# Antibody Fv mutations against a bacterial DUF192 domain

The target is a bacterial DUF192 domain-containing protein, or possibly one domain of it. The binder is an antibody Fv, and its site combines a short target helix with several loops rich in charged residues. All structures and outcomes described here are computational predictions rather than measurements.

Target sequence: MVLEPEGAPPVEVRVEVADTPAARQRGLMFRRHMPRDAGMLFIFPRAEPRSFWMRNTFLALDILFIGADRRVVGVVEHASPLTDDSRAVEADSQYVLEVHAGFARTHSLSTGTPVRFTGLPEE

Starting Fv: VH: EVQLVESGGGLVQPGGSLRLSCAASGFDVRRYDMTWVRQAPGKGLEWIGYIHPVSSRAYYASWAKSRSTISRDTSKNTVYLQMGSLRAEDMAVYYCARQSGTNNPTGEAWGQGTTVTVSS VL: AIRMTQSPSSFSASTGDRVTITCQASESISGALSWYQQKPGKAPKLLIYYADILESGVPSRFSGSGSGTDFTLTISSLQPEDFATYYCAQYTDDEDIQEVFGGGTKVEIK

Here is the predicted structure of the unmutated complex.
């Protein structure tokens, strides 16, 4: 997938897709390594408020919430490993991207950033 | 340290309403999804609904949507369940629980419950 | 809405027995399932989530398995404190966001 921040170079992220209830629940749990340009893309059947946790998650993550219009609608930065409190934003999201903590700041990714999905059917 | 205390149960009349409270301590209700579940005497567990920590949007079981409201007062760290048009089948122990994450399991922390009795 | 069917509804067992409880979903849920233990007069206690992950503080004699529509809770060696009712639960986000409980399985002392 590609994120296109205003005033900064486009960013390509190699994603694993979690598009089933079980895959979304498992997420990045128990992962000890992820390439710095990789992430997980969570795909939901509709745009709604979403909650994420860091249970059993050893990697520190940035969580980008993406609306049905394929724009970032919120960012939770530096979600701490092994914490259970909900990470959420007020806006509805249909997609969520998890990447290494610090990624969003490094690449100037913020609310309003357009997103393109490459290699996905229909999208 | 995490504690949930339900209150507001008691005897109600058919067609009446209830307003239950879930007072949380040891955590902030703004940081967790909060859930209501009930259990009729001698019966299994029945999910009622939950409230999202940031948007405060509530979700309900289909049977509960038309007569239930889940809300909260973050200044009191308290979650509420209001339910109207009560019937005999609404007689139950009502639990609140803390949960979080996508496709949340019903939580690791539960209150002791508050009992609602519907007179006949 | 997804229906959850537990089997058996009750049974008797002895301390030390290997116990298996089954939960069947009416549609494939690919492991989006939790197990709870409830003793009389107490609130439910989470044992297992996401089909096979033990909740913190739960003894290792408990294990979960399954995927799709068929899920099992196993107690490898039943202890006196394990006589209780066990519930499965599934979270669904298909039509409406819901959590659905099974009918329960009561494990009684033989």
């Amino acid at each position: 997938m590609v994120l296109e921040p205003e005033g900064a170079p486009p960013v390509e992220v190699r994603v694993e897709v979690a598009d089933t209830p079980a895959a979304r629940q498992r997420g990045l749990m128990f992962r000890r390594h992820m390439p710095r340009d990789a992430g997980m893309l969570f795909i939901f059947p509709r745009a709604e408020p979403r909650s994420f946790w860091m249970r059993n998650t050893f990697l520190a993550l940035d969580i980008l919430f993406i609306g049905a219009d394929r724009r970032v609608v919120g960012v939770v930065e530096h979600a701490s490993p092994l914490t259970d409190d909900s990470r959420a934003v007020e806006a509805d999201s249909q997609y969520v991207l998890e990447v290494h903590a610090g990624f969003a700041r490094t690449h100037s990714l913020s609310t309003g950033t357009p997103v393109r999905f490459t290699g996905l059917p229909e999208e | 340290e995490v504690q949930l205390v339900e209150s507001g149960g008691g005897l109600v009349q058919p067609g009446g309403s209830l307003r239950l409270s879930c007072a949380a301590s040891g955590f902030d209700v703004r940081r967790y999804d909060m859930t209501w579940v009930r259990q009729a005497p001698g019966k299994g567990l029945e999910w009622i609904g939950y409230i999202h920590p940031v948007s405060s949007r509530a979700y309900y079981a289909s049977w509960a949507k038309s007569r239930s409201t889940i809300s909260r007062d973050t200044s009191k760290n308290t979650v509420y369940l209001q339910m109207g048009s009560l019937r005999a089948e609404d007689m139950a122990v009502y639990y609140c629980a803390r949960q979080s994450g996508t496709n949340n399991p019903t939580g690791e922390a539960w209150g002791q419950g508050t009992t609602v009795t519907v007179s006949s | 809405a997804i229906r959850m069917t537990q089997s058996p509804s009750s049974f008797s067992a002895s301390t030390g027995d290997r116990v298996t409880i089954t939960c069947q979903a009416s549609e494939s849920i690919s492991g989006a399932l939790s197990w709870y233990q409830q003793k009389p007069g107490k609130a439910p206690k989470l044992l297992i989530y996401y089909a096979d992950i033990l909740e913190s503080g739960v003894p290792s004699r408990f294990s979960g398995s399954g995927s799709g529509t068929d899920f099992t809770l196993t107690i490898s060696s039943l202890q006196p404190e394990d006589f209780a009712t066990y519930y499965c639960a599934q979270y669904t986000d298909d039509e409406d966001i819901q959590e659905v409980f099974g009918g329960g399985t009561k494990v009684e002392i033989k």

Numbering is sequential along each chain and follows no antibody convention. Initially, the heavy chain mainly meets the target loops around Glu48 to Arg55 and Asp84 to Asp92, while the light chain covers the helix around Arg24 and reaches target Phe30, Arg46 and Arg55. Each design is made from the incumbent, the best design so far, and compared with it.

## Design 1: heavy-chain Gly101 to Lys

Heavy-chain Gly101, in CDR-H3, only grazes target Ser51, Phe52 and Ser86. Its mutation to Lys is predicted to impair binding severely. No reliable complex emerges, so the new contacts are unknown. A long, charged side chain may not fit here, or the loop may need a backbone shape that glycine allows.

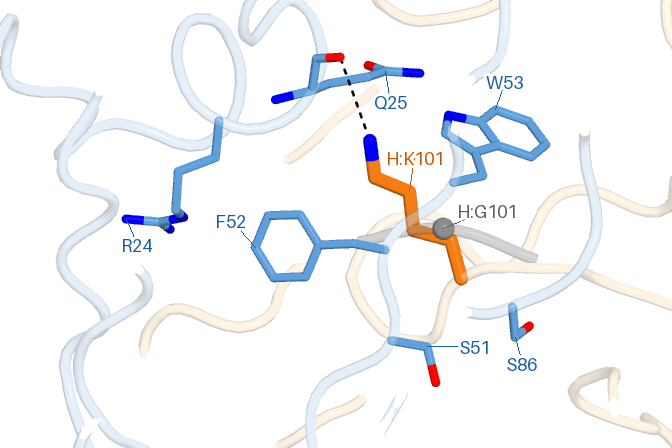
Heavy-chain Gly101 to Lys near target Ser51, Phe52 and Ser86, with the old side chain gray, the new one orange and target residues blue. Only one of the repeated predictions is pictured each time, with dashes for its possible hydrogen bonds; some don't hold up in repeat predictions, and the text doesn't count them.

## Design 2: heavy-chain Tyr32 to Lys and Gly101 to Ser, light-chain Tyr49 to Asn

Heavy-chain Tyr32 rests against target Asp85, and heavy-chain Gly101 makes the glancing contacts just described. Light-chain Tyr49, a framework residue, lies against target Arg55 and hydrogen-bonds to Asn56. The three mutations render the modeled binder far less sticky toward the target. Its placement is again uncertain, and the loss could come from either tyrosine, the glycine, or their combination.

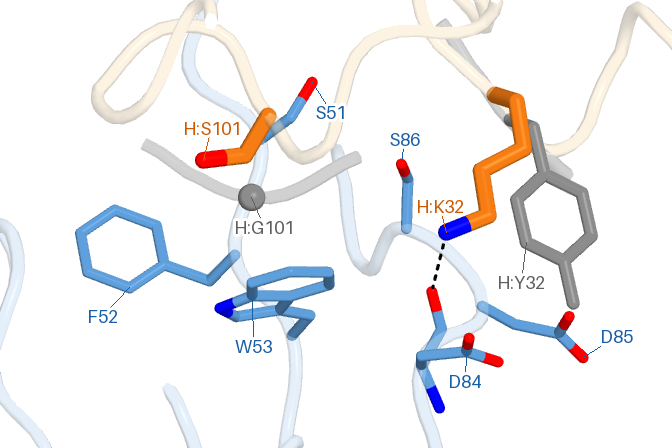
Heavy-chain Tyr32 to Lys and Gly101 to Ser, with target Ser51, Phe52, Asp85 and Ser86.

## Design 3: heavy-chain Gly101 to Ile, light-chain Tyr49 to Ile

Both mutations introduce a branched hydrophobic residue, one beside target Ser51 and Phe52, the other replacing the ring that contacts target Arg55 and Asn56. The prediction is a large regression from the incumbent, with no dependable binding geometry. Ile cannot reproduce the tyrosine's hydrogen bond, but the glycine mutation might suffice to explain the result.

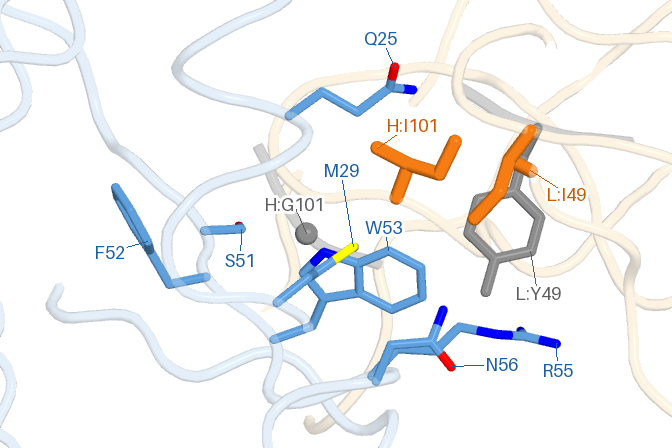
Light-chain Tyr49 to Ile and heavy-chain Gly101 to Ile, with target Ser51, Phe52, Arg55 and Asn56.

## Design 4: heavy-chain Gln99 to Asn

Heavy-chain Gln99, in CDR-H3, has only marginal contact with target Ser86. Shortening it to Asn leaves predicted affinity about as it is. Asn keeps both the amide and the marginal contact, suggesting that the extra length contributes little. The mutation is not retained.

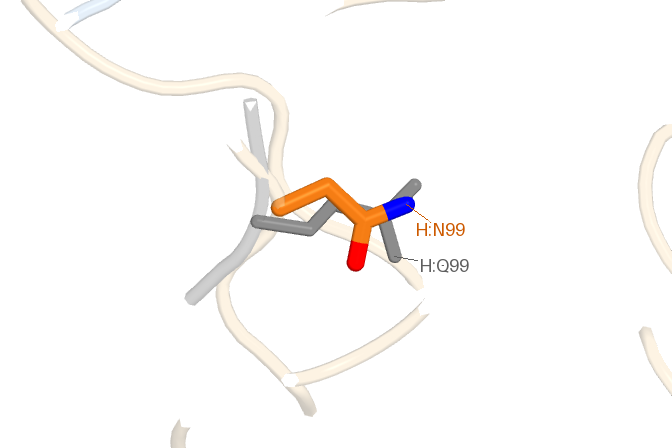
Heavy-chain Gln99 to Asn, with no target residue close enough to be drawn.

## Design 5: heavy-chain Gln99 to Tyr

Here an aromatic ring replaces the same amide at the fringe of target Ser86. Computed binding strength is lower than for the incumbent, and the complex cannot be placed with confidence. Since Asn is tolerated, the ring's bulk may disturb CDR-H3. The starting Fv remains the incumbent.

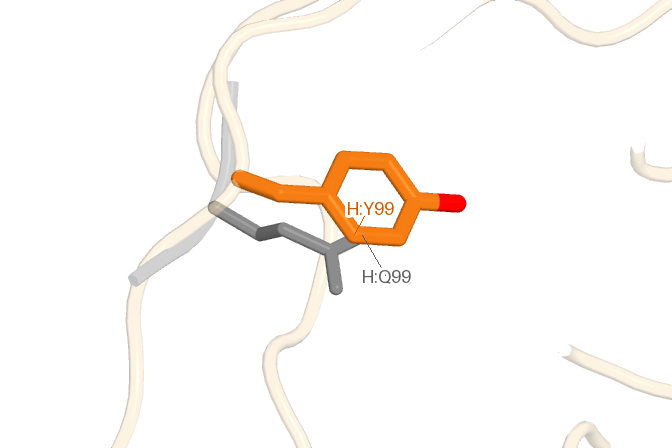
Heavy-chain Gln99 to Tyr, with no target residue within drawing range.

## Design 6: light-chain Ile53 to Leu

Light-chain Ile53, in CDR-L2, sits against target Phe30. Modeled as Leu, it appears to enhance binding. Leu meets the same ring, so the contacts alone do not explain the gain, although moving the branch point outward may improve the hydrophobic fit. This design becomes the incumbent.

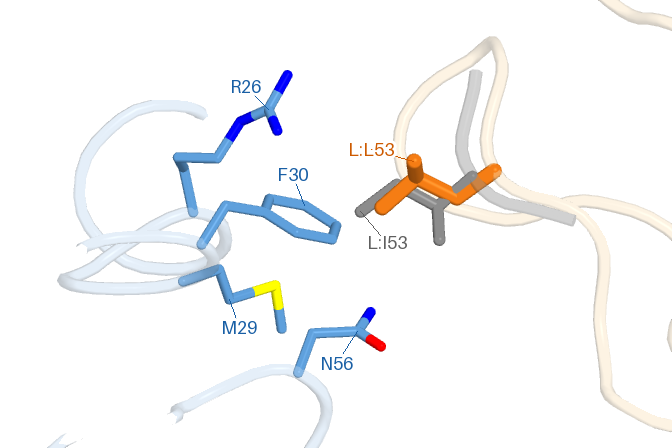
Light-chain Ile53 to Leu, with target Arg26, Met29, Phe30 and Asn56.

## Design 7: heavy-chain Arg31 to Ser

Heavy-chain Arg31, in CDR-H1, forms a salt bridge with target Asp85 and a backbone-to-backbone hydrogen bond with Ser86. With Ser here, the binder is predicted to be about as sticky as before.

The salt bridge disappears while the backbone bond survives. Elsewhere, heavy-chain Ser55 gains contact with target Pro49, and light-chain Asp93 loses contact with Phe44. The bridge seems dispensable, perhaps because water competes for these charges. The incumbent keeps Arg.

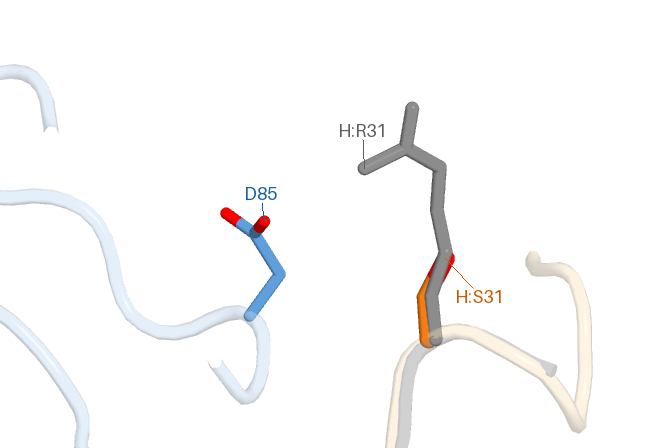
Heavy-chain Arg31 to Ser, with target Asp85.

## Design 8: light-chain Ser30 to Phe

Light-chain Ser30, in CDR-L1, brushes Ala22 on the target helix. Its mutation to Phe is a predicted regression from the incumbent.

The ring lies against target Ala22, and light-chain Asp52 gains a salt bridge with target Arg26. However, light-chain Ala32 loses its contact with Ala22, and heavy-chain Asn104 loses a hydrogen bond to target Trp53. The ring may win its contact by displacing its neighbors, and it is not kept.

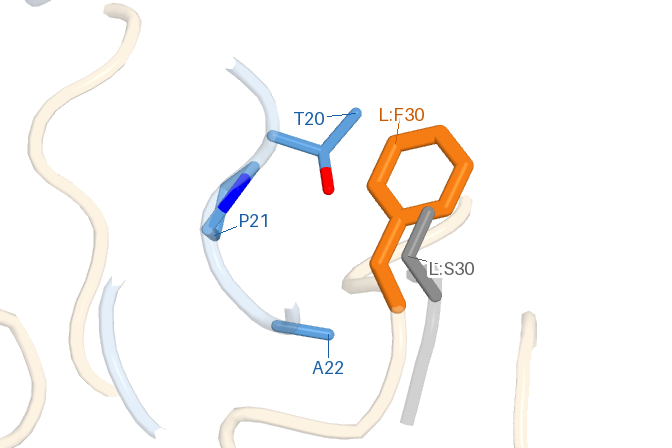
Light-chain Ser30 to Phe, with target Thr20, Pro21 and Ala22.

## Design 9: heavy-chain Thr102 to Lys, light-chain Ser30 to Glu

Heavy-chain Thr102, in CDR-H3, makes hydrogen bonds with target Ser51, while light-chain Ser30 just reaches target Ala22. Together, the mutations improve predicted affinity.

Heavy-chain Lys102 gives up those bonds for a salt bridge with target Glu48, despite approaching the positive Arg46 and Arg50. Light-chain Glu30 hydrogen-bonds to target Thr20 and lies against Thr20 and Ala22. Heavy-chain His52 gains a hydrogen bond to target Ser51, and light-chain Tyr91 meets target Gln25.

Acidic groups often suit the start of a helix, which could explain why Glu fares differently from Phe, but neither mutation is tested alone. Both enter the incumbent.

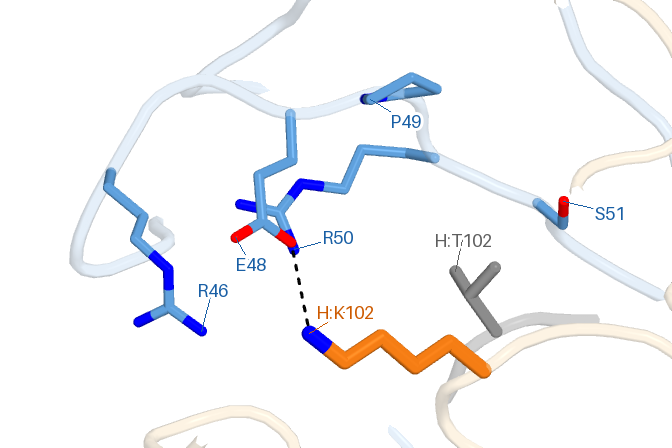
Heavy-chain Thr102 to Lys, with target Arg46, Glu48, Arg50 and Ser51.

## Design 10: heavy-chain Tyr32 to Ala, light-chain Asp94 to Pro

Heavy-chain Tyr32 contacts target Asp85. Light-chain Asp94, in CDR-L3, lies against target Pro21 and Pro45, forms a salt bridge with Arg24, and hydrogen-bonds to Arg46 through its backbone. Computed binding strength for the double mutant is far below the incumbent's.

Heavy-chain Ala32 only skims target Ser86, light-chain Pro94 has no persistent target contact, and the bond from heavy-chain Asn104 to target Trp53 is lost. New salt bridges, from heavy-chain Arg98 to target Asp85 and light-chain Glu95 to target Arg46, do not compensate. Proline lacks both the charge and a backbone NH, although removing the tyrosine ring may matter too. Neither mutation is kept.

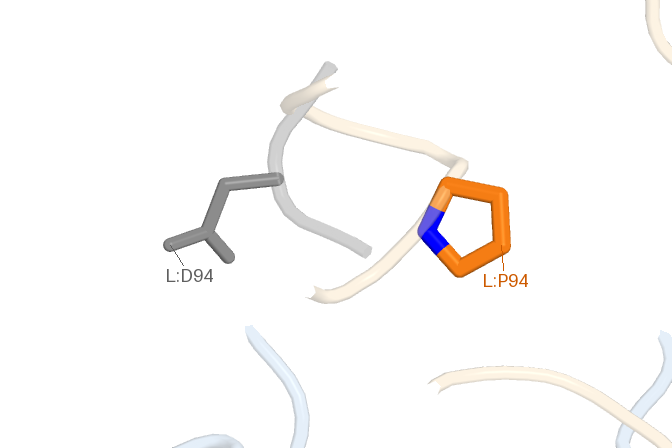
Light-chain Asp94 to Pro, with the old binder laid onto the new pose and no target residue close enough to be drawn.

## Design 11: heavy-chain Arg31 to Asn and Pro53 to Leu

Heavy-chain Arg31 contacts target Asp85 and Ser86, while heavy-chain Pro53, in CDR-H2, lightly touches target Ser51, Ser86 and Ala88. The modeled pair impairs binding greatly.

Heavy-chain Asn31 retains only the backbone bond to target Ser86, and heavy-chain Leu53 presses against Ser86 and Ala88. Hydrogen bonds from heavy-chain Asp33 to target Ser86 and heavy-chain Asn104 to target Trp53 disappear. Because Ser at heavy-chain position 31 is tolerated, crowding by Leu in this pose is a plausible but untested cause. The incumbent stands.

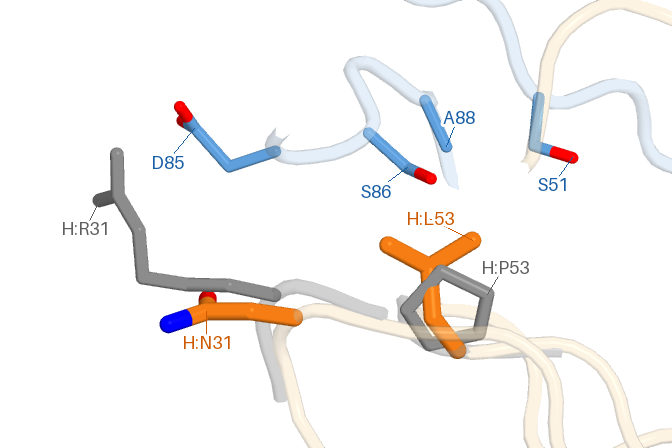
Heavy-chain Pro53 to Leu and Arg31 to Asn, with target Ser51, Asp85, Ser86 and Ala88.

## Design 12: light-chain Gly31 to Lys

Light-chain Gly31, in CDR-L1, is at the edge of contact with target Ala22. Lys here renders the binder stickier in the prediction. It makes the same faint contact, and heavy-chain Lys102 is no longer close to target Arg50. Reduced repulsion there may help, but the local contacts offer no explanation. The mutation is carried forward.

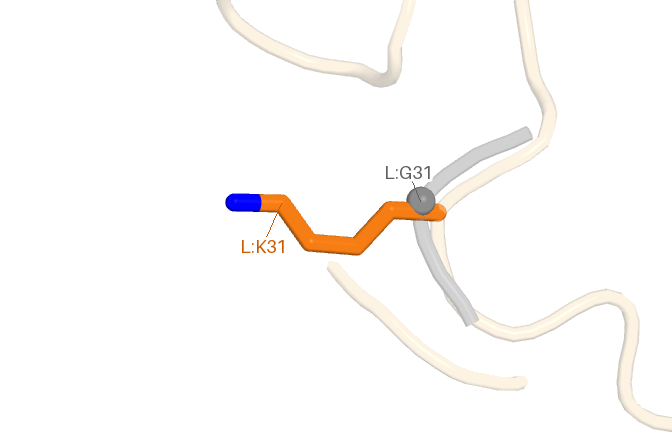
Light-chain Gly31 to Lys, with no target residue near enough to be shown.

## Design 13: heavy-chain Asp28 to Thr, His52 to Lys and Pro53 to Leu

In the heavy chain, Asp28 has no lasting target contact, His52 rests on target Pro49 and hydrogen-bonds to Ser51 and the Arg50 backbone, and Pro53 grazes target Ser51, Ser86 and Ala88. The combination is a predicted improvement on the incumbent.

The pose shifts. Heavy-chain Thr28 remains out of contact, while heavy-chain Lys52 lies against target Glu48, though near the positive Arg50. Heavy-chain Leu53 and Val54 meet target Pro49. Heavy-chain Arg30 gains a salt bridge with target Glu90 and heavy-chain Tyr59 a hydrogen bond to Glu48, while heavy-chain Arg31 loses its Asp85 contacts and its backbone-to-backbone bond with Ser86.

Leu now has a nonpolar partner in target Pro49, which may explain the contrast with design 11. No single mutation can be credited, and all three are retained.

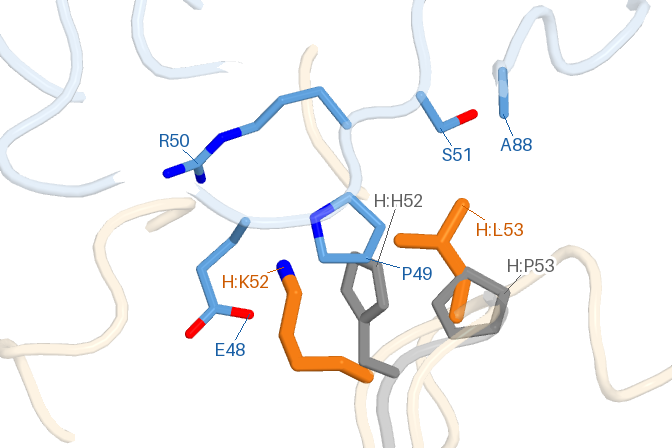
Heavy-chain His52 to Lys and Pro53 to Leu near target Glu48, Pro49 and Arg50, with the old binder laid onto the new pose.

## Design 14: heavy-chain Arg30 to Tyr and Gly101 to Trp, light-chain Tyr50 to Glu

Heavy-chain Arg30 pairs with target Glu90, heavy-chain Gly101 skims target Trp53, and light-chain Tyr50 covers target Ala22, Gln25 and Arg26. These mutations sharply weaken predicted affinity.

Heavy-chain Tyr30 touches target Glu90 without a salt bridge, and heavy-chain Trp101 scarcely reaches target Ser51. Light-chain Glu50 keeps the same helix partners. Target Arg26 gains a salt bridge with light-chain Asp52 but also sits near the positive light-chain Lys31. The result fits the earlier glycine replacements, though the lost charge pair and ring could contribute. The incumbent is unchanged.

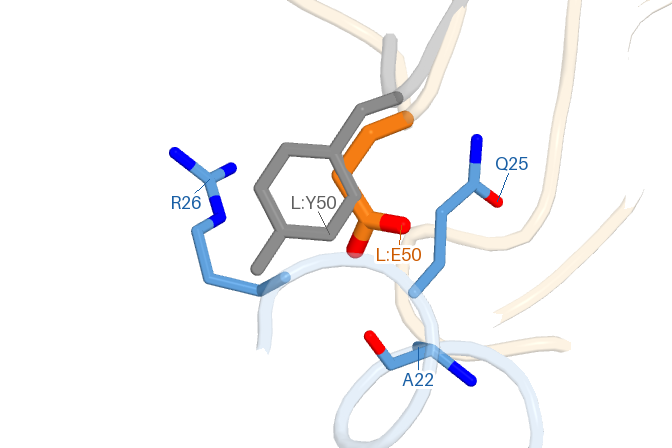
Light-chain Tyr50 to Glu, with target Ala22, Gln25 and Arg26.

## Design 15: heavy-chain Arg31 to Asn and Arg57 to Tyr, light-chain Glu95 to Tyr

Heavy-chain Arg31 now hydrogen-bonds to the backbone of target Ser86, and heavy-chain Arg57 forms salt bridges with target Glu48 and Asp92. Light-chain Glu95 pairs with target Arg50 and lies against Arg46 and the similarly charged Glu48. Computed binding strength for this variant is lower than for the incumbent.

Heavy-chain Asn31 makes no stable contact, heavy-chain Tyr57 only grazes target Glu48, and light-chain Tyr95 rests against it. Losing the salt bridges probably outweighs any relief of repulsion, and the mutations are discarded.

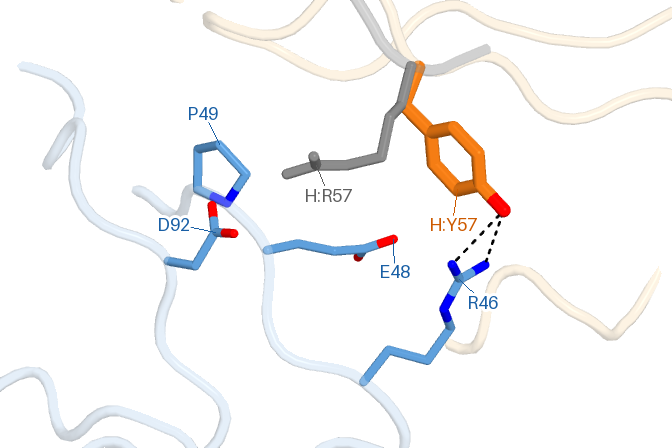
Heavy-chain Arg57 to Tyr, with target Arg46, Glu48, Pro49 and Asp92.

## The final Fv

Design 13 is the best overall, with a confidently modeled interface and predicted binding far better than the starting Fv's. It carries heavy-chain Asp28 to Thr, His52 to Lys, Pro53 to Leu and Thr102 to Lys, with light-chain Ser30 to Glu, Gly31 to Lys and Ile53 to Leu. In its shifted pose, heavy-chain Lys102 lies against target Phe52 and no longer pairs with Glu48.

Final sequence: VH: EVQLVESGGGLVQPGGSLRLSCAASGFTVRRYDMTWVRQAPGKGLEWIGYIKLVSSRAYYASWAKSRSTISRDTSKNTVYLQMGSLRAEDMAVYYCARQSGKNNPTGEAWGQGTTVTVSS VL: AIRMTQSPSSFSASTGDRVTITCQASESIEKALSWYQQKPGKAPKLLIYYADLLESGVPSRFSGSGSGTDFTLTISSLQPEDFATYYCAQYTDDEDIQEVFGGGTKVEIK

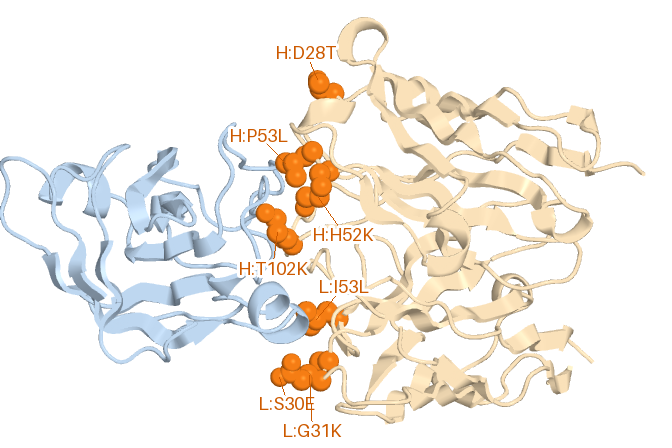
The final complex, with the target pale blue, the binder pale orange and side chains that differ from the start as orange spheres.

## What the predictions favor

The predictions favor matching the target's charges patch by patch. Basic heavy-chain residues at positions 30, 52 and 57 face target Glu90, Glu48 and Asp92. Acidic light-chain residues at 93, 95 and 96 pair with target Arg24, Arg50 and Arg46, respectively, and light-chain Glu55 pairs with target Arg55. These roles rest on modeled contacts and combined mutations rather than individual tests.

Aliphatic side chains suit the nonpolar spots: Leu at light-chain 53 against target Phe30 and, in the shifted pose, heavy-chain Leu53 and Val54 against target Pro49. The helix is met by light-chain Glu30, Tyr50 and Tyr91, and Lys is preferred to Gly at light-chain 31. Heavy-chain Tyr32 and light-chain Tyr49 and Asp94 appear worth keeping, although they are only changed alongside other residues.

The predictions argue against replacing heavy-chain Gly101, since every design that does so fares far worse, with only Lys tested alone. They also disfavor Tyr at heavy-chain 99, Phe at light-chain 30, and trading the salt-bridging residues around target Glu48 and Arg50 for aromatic rings.